User: The target is a WYL domain-containing protein from the Terrabacteria group: MKTIAKPIEMISWTEEDGRIHPVKFKITTHEGERQVYRVLQIYTTELDRVAGNKVYRFTCEIAINAMIKLCEIRYDLDSCRWVLFKI

The starting antibody Fv, numbered sequentially along each chain, is: VH: QVQLPESGPRLVKPSETLSLTCSVSGESITSSNYQWTWIRQHPGKGLEWIGNIYNTEVAFYSPSLKTRLTISIDTSKNQFYLRLNSATAADTAVYYCARIRSKLLDEYTYSRYFDVWGQGTTVTVSS VL: DIVMTQSPLSLPVTPGEPASISCRSSQSLLDRDGNDGLDWYLQKPGQSPQLLIYLASRRASGVPDRFSGSGSGTYFTLKISRVEAEDVGVYYCMQNLQLPYTFGQGTKVEIK

In silico complex, binder last:
Amino acid sequence: MKTIAKPIEMISWTEEDGRIHPVKFKITTHEGERQVYRVLQIYTTELDRVAGNKVYRFTCEIAINAMIKLCEIRYDLDSCRWVLFKI
Amino acid sequence: QVQLPESGPRLVKPSETLSLTCSVSGESITSSNYQWTWIRQHPGKGLEWIGNIYNTEVAFYSPSLKTRLTISIDTSKNQFYLRLNSATAADTAVYYCARIRSKLLDEYTYSRYFDVWGQGTTVTVSS
Amino acid sequence: DIVMTQSPLSLPVTPGEPASISCRSSQSLLDRDGNDGLDWYLQKPGQSPQLLIYLASRRASGVPDRFSGSGSGTYFTLKISRVEAEDVGVYYCMQNLQLPYTFGQGTKVEIK
Repeated sequence: MKTIAKPIEMISWTEEDGRIHPVKFKITTHEGERQVYRVLQIYTTELDRVAGNKVYRFTCEIAINAMIKLCEIRYDLDSCRWVLFKI
Repeated sequence: QVQLPESGPRLVKPSETLSLTCSVSGESITSSNYQWTWIRQHPGKGLEWIGNIYNTEVAFYSPSLKTRLTISIDTSKNQFYLRLNSATAADTAVYYCARIRSKLLDEYTYSRYFDVWGQGTTVTVSS
Repeated sequence: DIVMTQSPLSLPVTPGEPASISCRSSQSLLDRDGNDGLDWYLQKPGQSPQLLIYLASRRASGVPDRFSGSGSGTYFTLKISRVEAEDVGVYYCMQNLQLPYTFGQGTKVEIK
């Protein structure tokens, strides 16, 4: 996977016990085109502490065009920002 | 052990809808890391992937069938379904349900393969 | 669509001798991490297909070590070091790199 660290718009789902799941997200390309991707599966969810911030790391499966790819999505619990970190 | 029996009508008239059910036993269809798949094999020919569905209800279809094909899942019945509209003789085949197992082997490697297949059911589209 | 082409389509064999089946893809099956999205399946007479090899070279659980897969990119080989009578059937390669997933035409292995 390649690090791109791109901020994304995310629709997420939170269970009653507070567990959060990425569902689908939007990326704006350099050409200004908006592309929507669905999270097909979540393989792992890890909670890290980095420089005092709590960050969820999700290893996910998505479809881009006809290709099924792994990606890493991050959610910073302090800023409440979602990032497509690796693809 | 996981089993995937197929069921549905064996004879379908042209222009009617081909409908099949895969009943999953020995495992919950809501388990993650699986894709629930339909594959067909025309008489005397090879295998053709026609589509799959994730437990999130996201489905993918073969481009050649996409306009006629719906795959759906019912987690309460532990079943998934094939619906192929406007059947023609070209849709005559043995239909298999199959499970794709996806597994993360390490940070950079994951496998994806059909690990379980049903027995297959023959569907004939004829007047 | 990625076209998968197998050779030979028919392979008569003598038990105890080696056998080899090739598979070519119209596009490279290597992903960004260097893994080939290629499987080999065997359909024995009257049975559903079963997995032999995944990721081009890894044997599935319970598959005898006389089966080996090799190759990368666009050209792949399945080898059987010593064919047994139970190895008869149709062998398929399949790519899972991109949708639609596609199979080769099949190679029918049968006893001479």

Model: All structures and binding effects here come from computational prediction, not laboratory measurement.

User: How would binding shift with VH S102Q+L104F? Both original residues rest against target Tyr43.

Model: It would probably weaken sharply. No reliable binding pose emerges, perhaps because the larger side chains crowd that tyrosine. Only improvements carry forward, so the starting design remains the baseline.

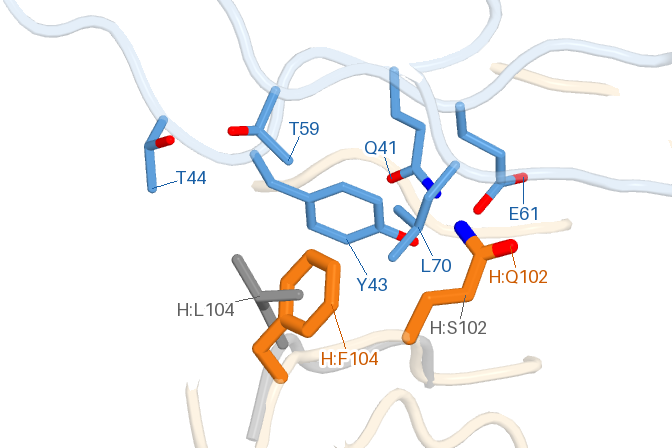
VH S102Q+L104F overlaid on the baseline pose near target Tyr43, with old side chains gray, new ones orange and target residues blue. Dashes in these pictures mark polar contacts in a single prediction; the discussion ignores those that don't recur across predictions.

User: Is VH Y54K+F60V an improvement? VH Tyr54 touches target Leu40 and Gln41 and hydrogen-bonds to Glu61; VH Phe60 touches target Leu40 and Ala63.

Model: No, a large predicted step backward, with no dependable pose. Removing both rings probably strips hydrophobic cover from target Leu40.

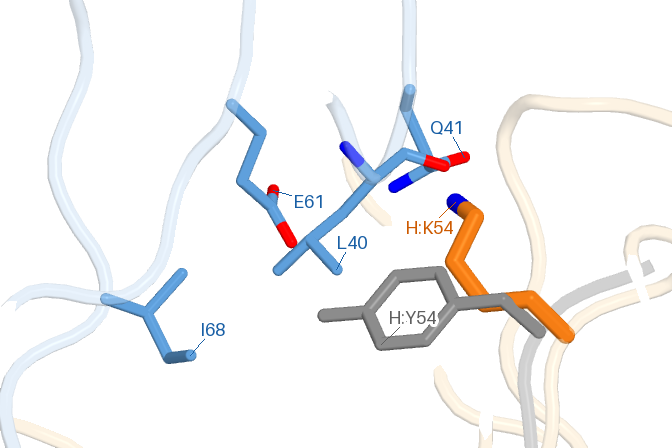
VH Y54K overlaid on the baseline pose near target Leu40, Gln41 and Glu61.

User: Does binding survive VH V58I+Y110F intact? The valine contacts target Leu40, the tyrosine target Leu70.

Model: Yes, and it is predicted to improve, making this the baseline. Both contacts persist, while VH Ile58 adds target Arg38 and VH Phe110 adds target Glu61. VH Thr56 and Arg112 gain hydrogen bonds to the target backbone. Either substitution may improve the fit.

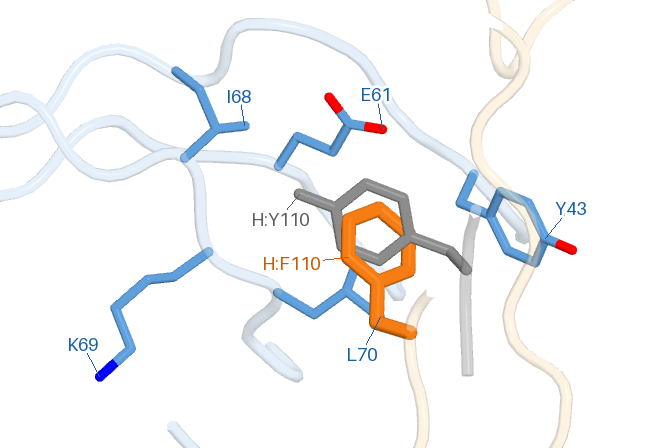
VH Y110F near target Glu61 and Leu70.

User: Predict the consequence of VH S32K+E107P. The serine grazes target Gln41, Ile42 and Tyr43; the glutamate has a salt bridge to target Lys86 and a backbone hydrogen bond to Met1.

Model: Probably weaker engagement. VH Lys32 adds no contact, and VH Pro107 loses both bonds, plausibly because proline lacks a charge and a backbone NH.

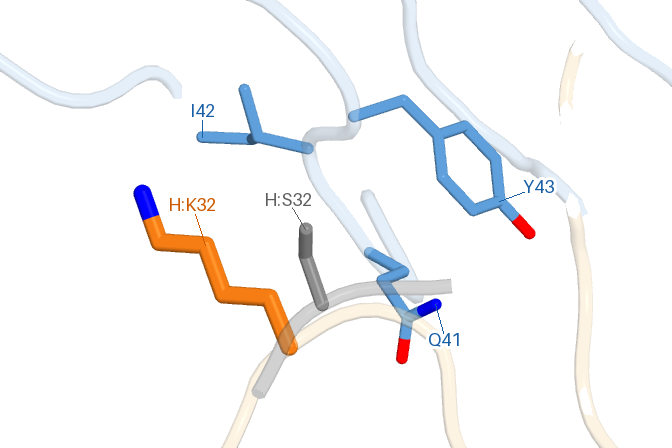
VH S32K near target Gln41, Ile42 and Tyr43.

User: Would VH F60M + VL L99I make binding worse or better? The phenylalanine covers target Leu40, Ala63 and Ile68; the leucine's backbone hydrogen-bonds to target Ala66.

Model: Worse, by prediction. VL Ile99 keeps that bond and adds packing, but VH Met60 only skims the ring's former partners. Losing the ring may be the cost, though contacts also shift elsewhere.

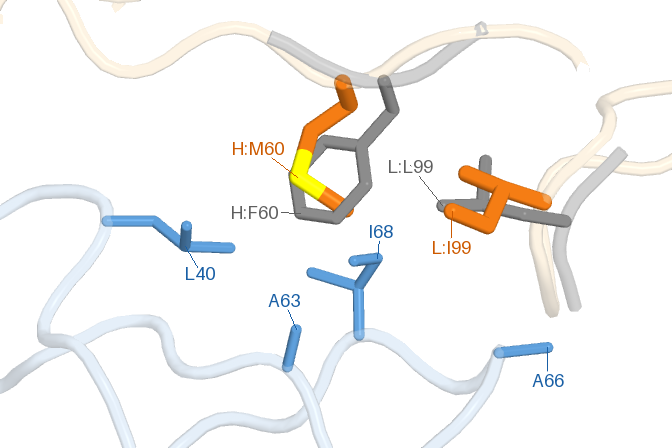
VH F60M + VL L99I near target Leu40, Ala63, Ala66 and Ile68.

User: Is the VH F60Q+Y108W candidate a better binder? VH Phe60 covers that same patch, and VH Tyr108 brushes target Met1.

Model: No, it is modelled as far poorer, without a credible pose. Polar glutamine likely suits the hydrophobic patch badly, though tryptophan may contribute.

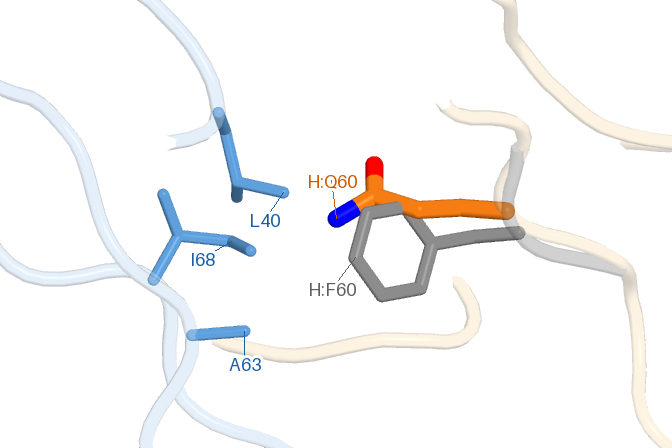
VH F60Q near target Leu40, Ala63 and Ile68.

User: How would binding shift with VH N33W+F110V? The asparagine contacts target Tyr43, the phenylalanine target Glu61 and Leu70.

Model: It would probably strengthen, and this becomes the baseline. VH Trp33 makes only light contact, while VH Val110 sits against target Tyr43 and Leu70. Three hydrogen bonds disappear, but VH Arg112 gains a salt bridge to target Glu61 and VH Leu104 reaches target Thr59. The smaller valine may let its loop settle, although neither substitution is tested alone.

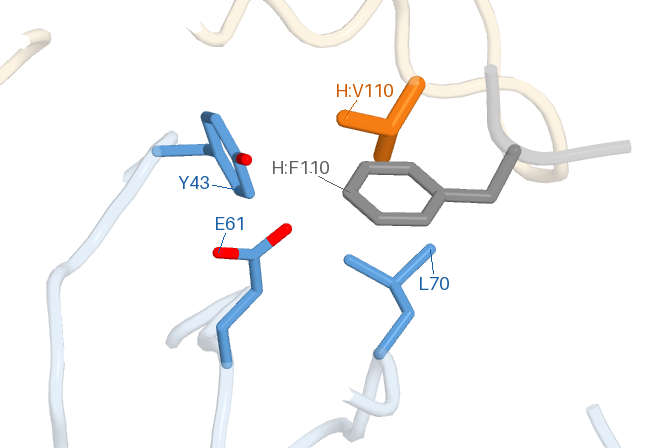
VH F110V near target Tyr43, Glu61 and Leu70.

User: Does VH S32F+S102D improve on the baseline? VH Ser32 has no consistent contact, and VH Ser102 meets target Tyr43.

Model: No, predicted binding falls steeply, and no trustworthy pose remains. Aspartate may be repelled by target Glu61, or phenylalanine may not fit.

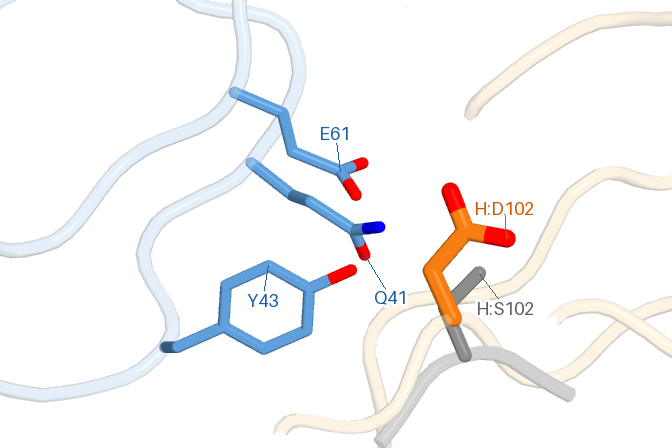
VH S102D overlaid on the baseline pose near target Tyr43 and Glu61.

User: Does binding hold up under VH T56N + VL R32D? The threonine grazes target Arg38 and Leu40, the arginine target Lys2 and Ile87.

Model: Yes, and it is expected to improve, so both join the baseline. VH Asn56 hydrogen-bonds to the backbone of target Val39 and Leu40, VL Asp32 forms a salt bridge with target Lys69, and VH Tyr54 regains its bond to target Glu61. Both the added hydrogen bonds and the complementary charge plausibly help.

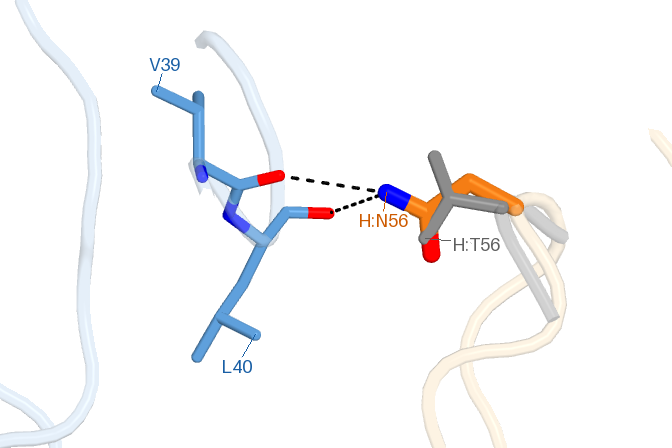
VH T56N near target Val39 and Leu40.

User: Predict the effect of VH I58L+E107Q. The isoleucine lies against target Arg38 and Leu40; the glutamate pairs with target Lys86.

Model: Probably much weaker engagement. VH Leu58 loses target Leu40, as does VH Asn56, and VH Gln107 cannot form the salt bridge. Altered branching, lost charge or both could be responsible.

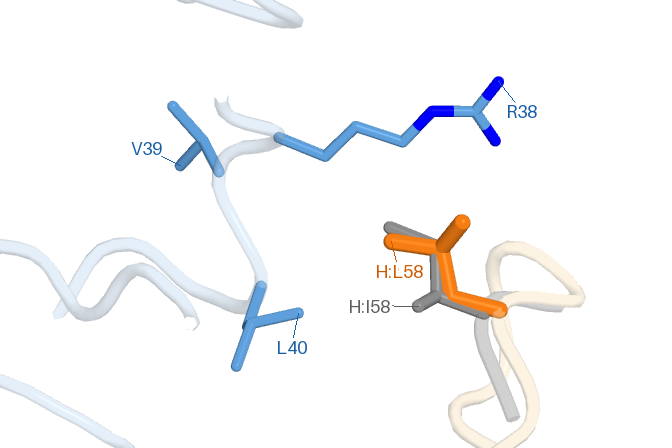
VH I58L near target Arg38 and Leu40.

User: Would VH Q35N+Y108W make binding worse or better? The glutamine lightly touches target Gln41, the tyrosine target Met1, Leu70 and Lys86.

Model: The prediction is worse. VH Trp108 packs more closely against target Met1 and Lys86, while one hydrogen bond is gained elsewhere and another lost. These contacts do not explain the decline.

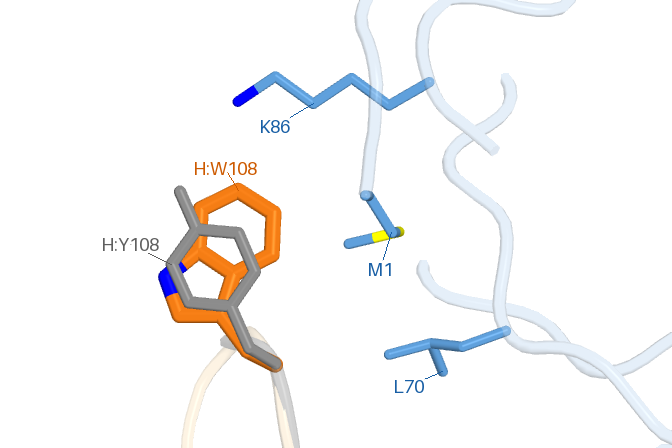
VH Y108W near target Met1, Leu70 and Lys86.

User: Is the VH E107D+Y108F candidate a better binder? The glutamate bridges to target Lys86, which the tyrosine only brushes.

Model: No, it is predicted to be on par, so the baseline stays. Both new residues make only glancing contacts, and the salt bridge disappears. That bridge therefore seems dispensable, though the retained negative charge may matter.

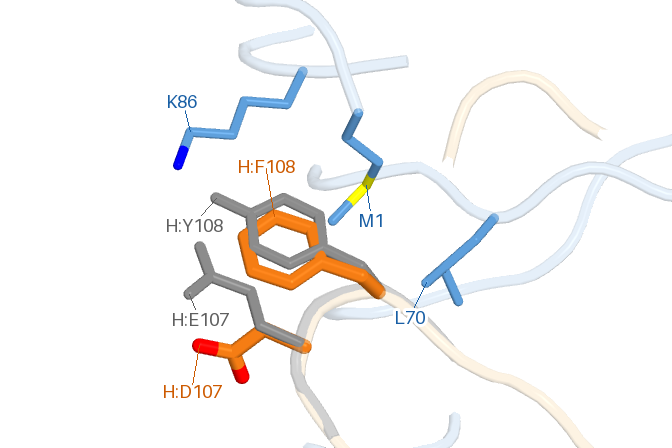
VH E107D+Y108F near target Met1, Leu70 and Lys86.

User: How would binding shift with VH S102R+E107R? The serine contacts target Tyr43, the glutamate target Lys86.

Model: It would likely weaken greatly. VH Arg102 bonds to target Gln41 and Glu61, but VH Tyr54 and Asn56 each lose a contact, and VH Arg107 loses the salt bridge. Crowding, or positive charge near target Lys86, may outweigh the gains.

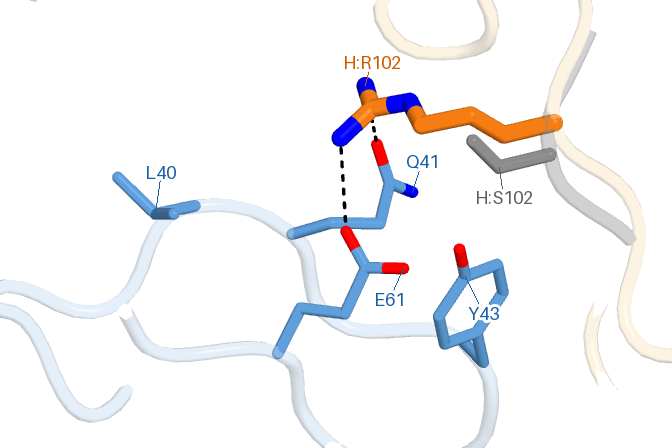
VH S102R near target Gln41, Tyr43 and Glu61.

User: Is VH Q35V+L104S an improvement? The glutamine skims target Gln41; the leucine nestles against target Tyr43, Thr59 and Leu70.

Model: No, a large computed setback. VH Val35 remains peripheral, while VH Ser104 keeps only target Tyr43, suggesting that lost hydrophobic packing matters.

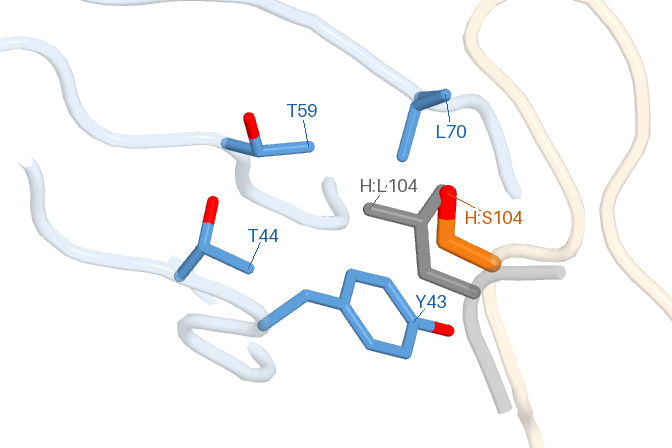
VH L104S near target Tyr43, Thr59 and Leu70.

User: Does binding survive VH Y54A+L104F intact? The tyrosine engages target Leu40, Gln41 and Glu61, the leucine target Tyr43, Thr59 and Leu70.

Model: No, it is predicted to weaken severely, with no convincing pose. Alanine presumably leaves a gap, while phenylalanine may overfill the leucine's space.

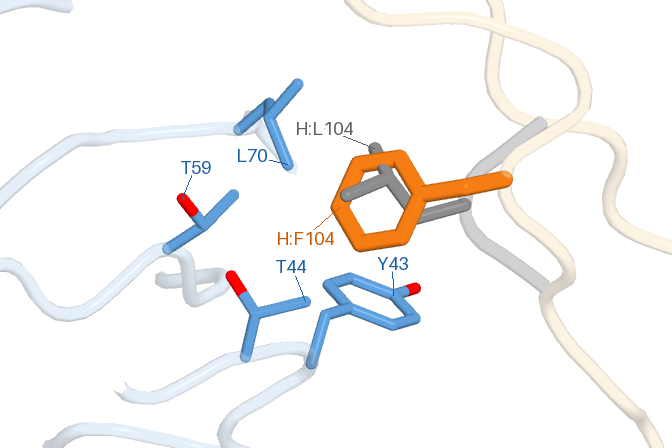
VH L104F overlaid on the baseline pose near target Tyr43, Thr59 and Leu70.

User: Predict the consequence of VH Y54W+S102E. The tyrosine hydrogen-bonds to target Glu61, and the serine touches target Tyr43.

Model: Probably far weaker engagement, and the pose is unresolved. Tryptophan lacks tyrosine's hydroxyl, and glutamate brings bulk and like charge near target Glu61; either could hurt.

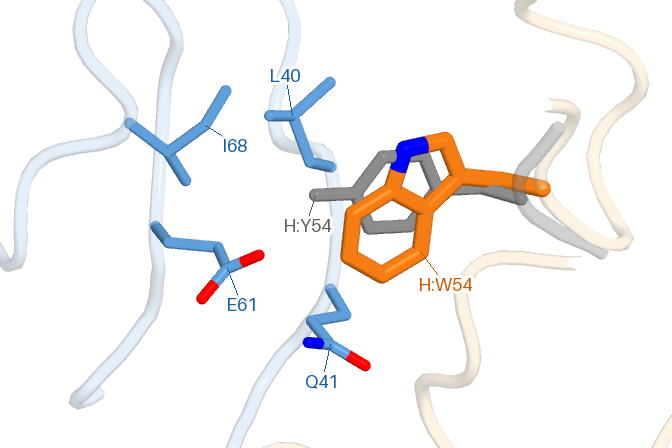
VH Y54W overlaid on the baseline pose near target Leu40, Gln41 and Glu61.

User: Which design is best overall?

Model: The one carrying VH N33W+T56N+V58I+Y110V and VL R32D, which is predicted to bind far better than the start, with a confidently modelled interface.

Its sequence is: VH: QVQLPESGPRLVKPSETLSLTCSVSGESITSSWYQWTWIRQHPGKGLEWIGNIYNNEIAFYSPSLKTRLTISIDTSKNQFYLRLNSATAADTAVYYCARIRSKLLDEYTVSRYFDVWGQGTTVTVSS VL: DIVMTQSPLSLPVTPGEPASISCRSSQSLLDDDGNDGLDWYLQKPGQSPQLLIYLASRRASGVPDRFSGSGSGTYFTLKISRVEAEDVGVYYCMQNLQLPYTFGQGTKVEIK

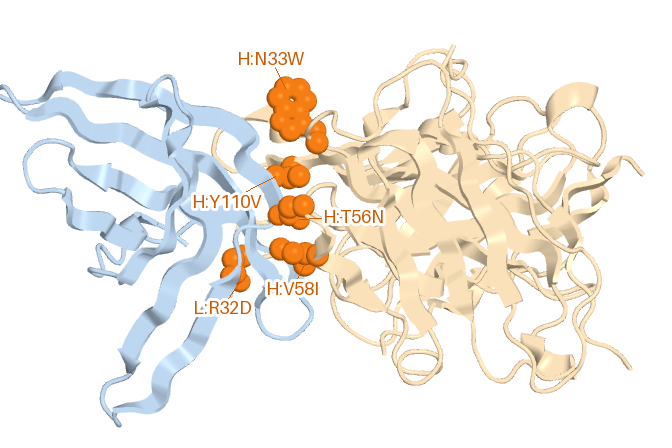
The final complex, with the target pale blue, the binder pale orange and side chains that differ from the start as orange spheres.

User: What does this target want from a binder?

Model: The predictions favor hydrophobic cover over its strands, edged with polar bonds. Around target Leu40, that means aromatic VH Tyr54 and Phe60 with branched VH Ile58. Around target Tyr43 and Leu70, it means small VH Ser102 and aliphatic VH Leu104 and Val110, joined by VH Trp33 against target Tyr43.

The favored polar links run from VH Asn56, VL Asp33 and the backbone of VL Leu99 to the target backbone. Charges are complementary: VH Arg112 meets target Glu61, VL Asp32 meets target Lys69, and an acidic residue at VH 107 lies near target Lys86.

The predictions disfavor replacing VH Tyr54, Phe60 or Leu104, enlarging VH Ser102, removing the charge at VH 107, or placing tryptophan at VH 108. Because every candidate pairs two substitutions, these single-position preferences remain inferences.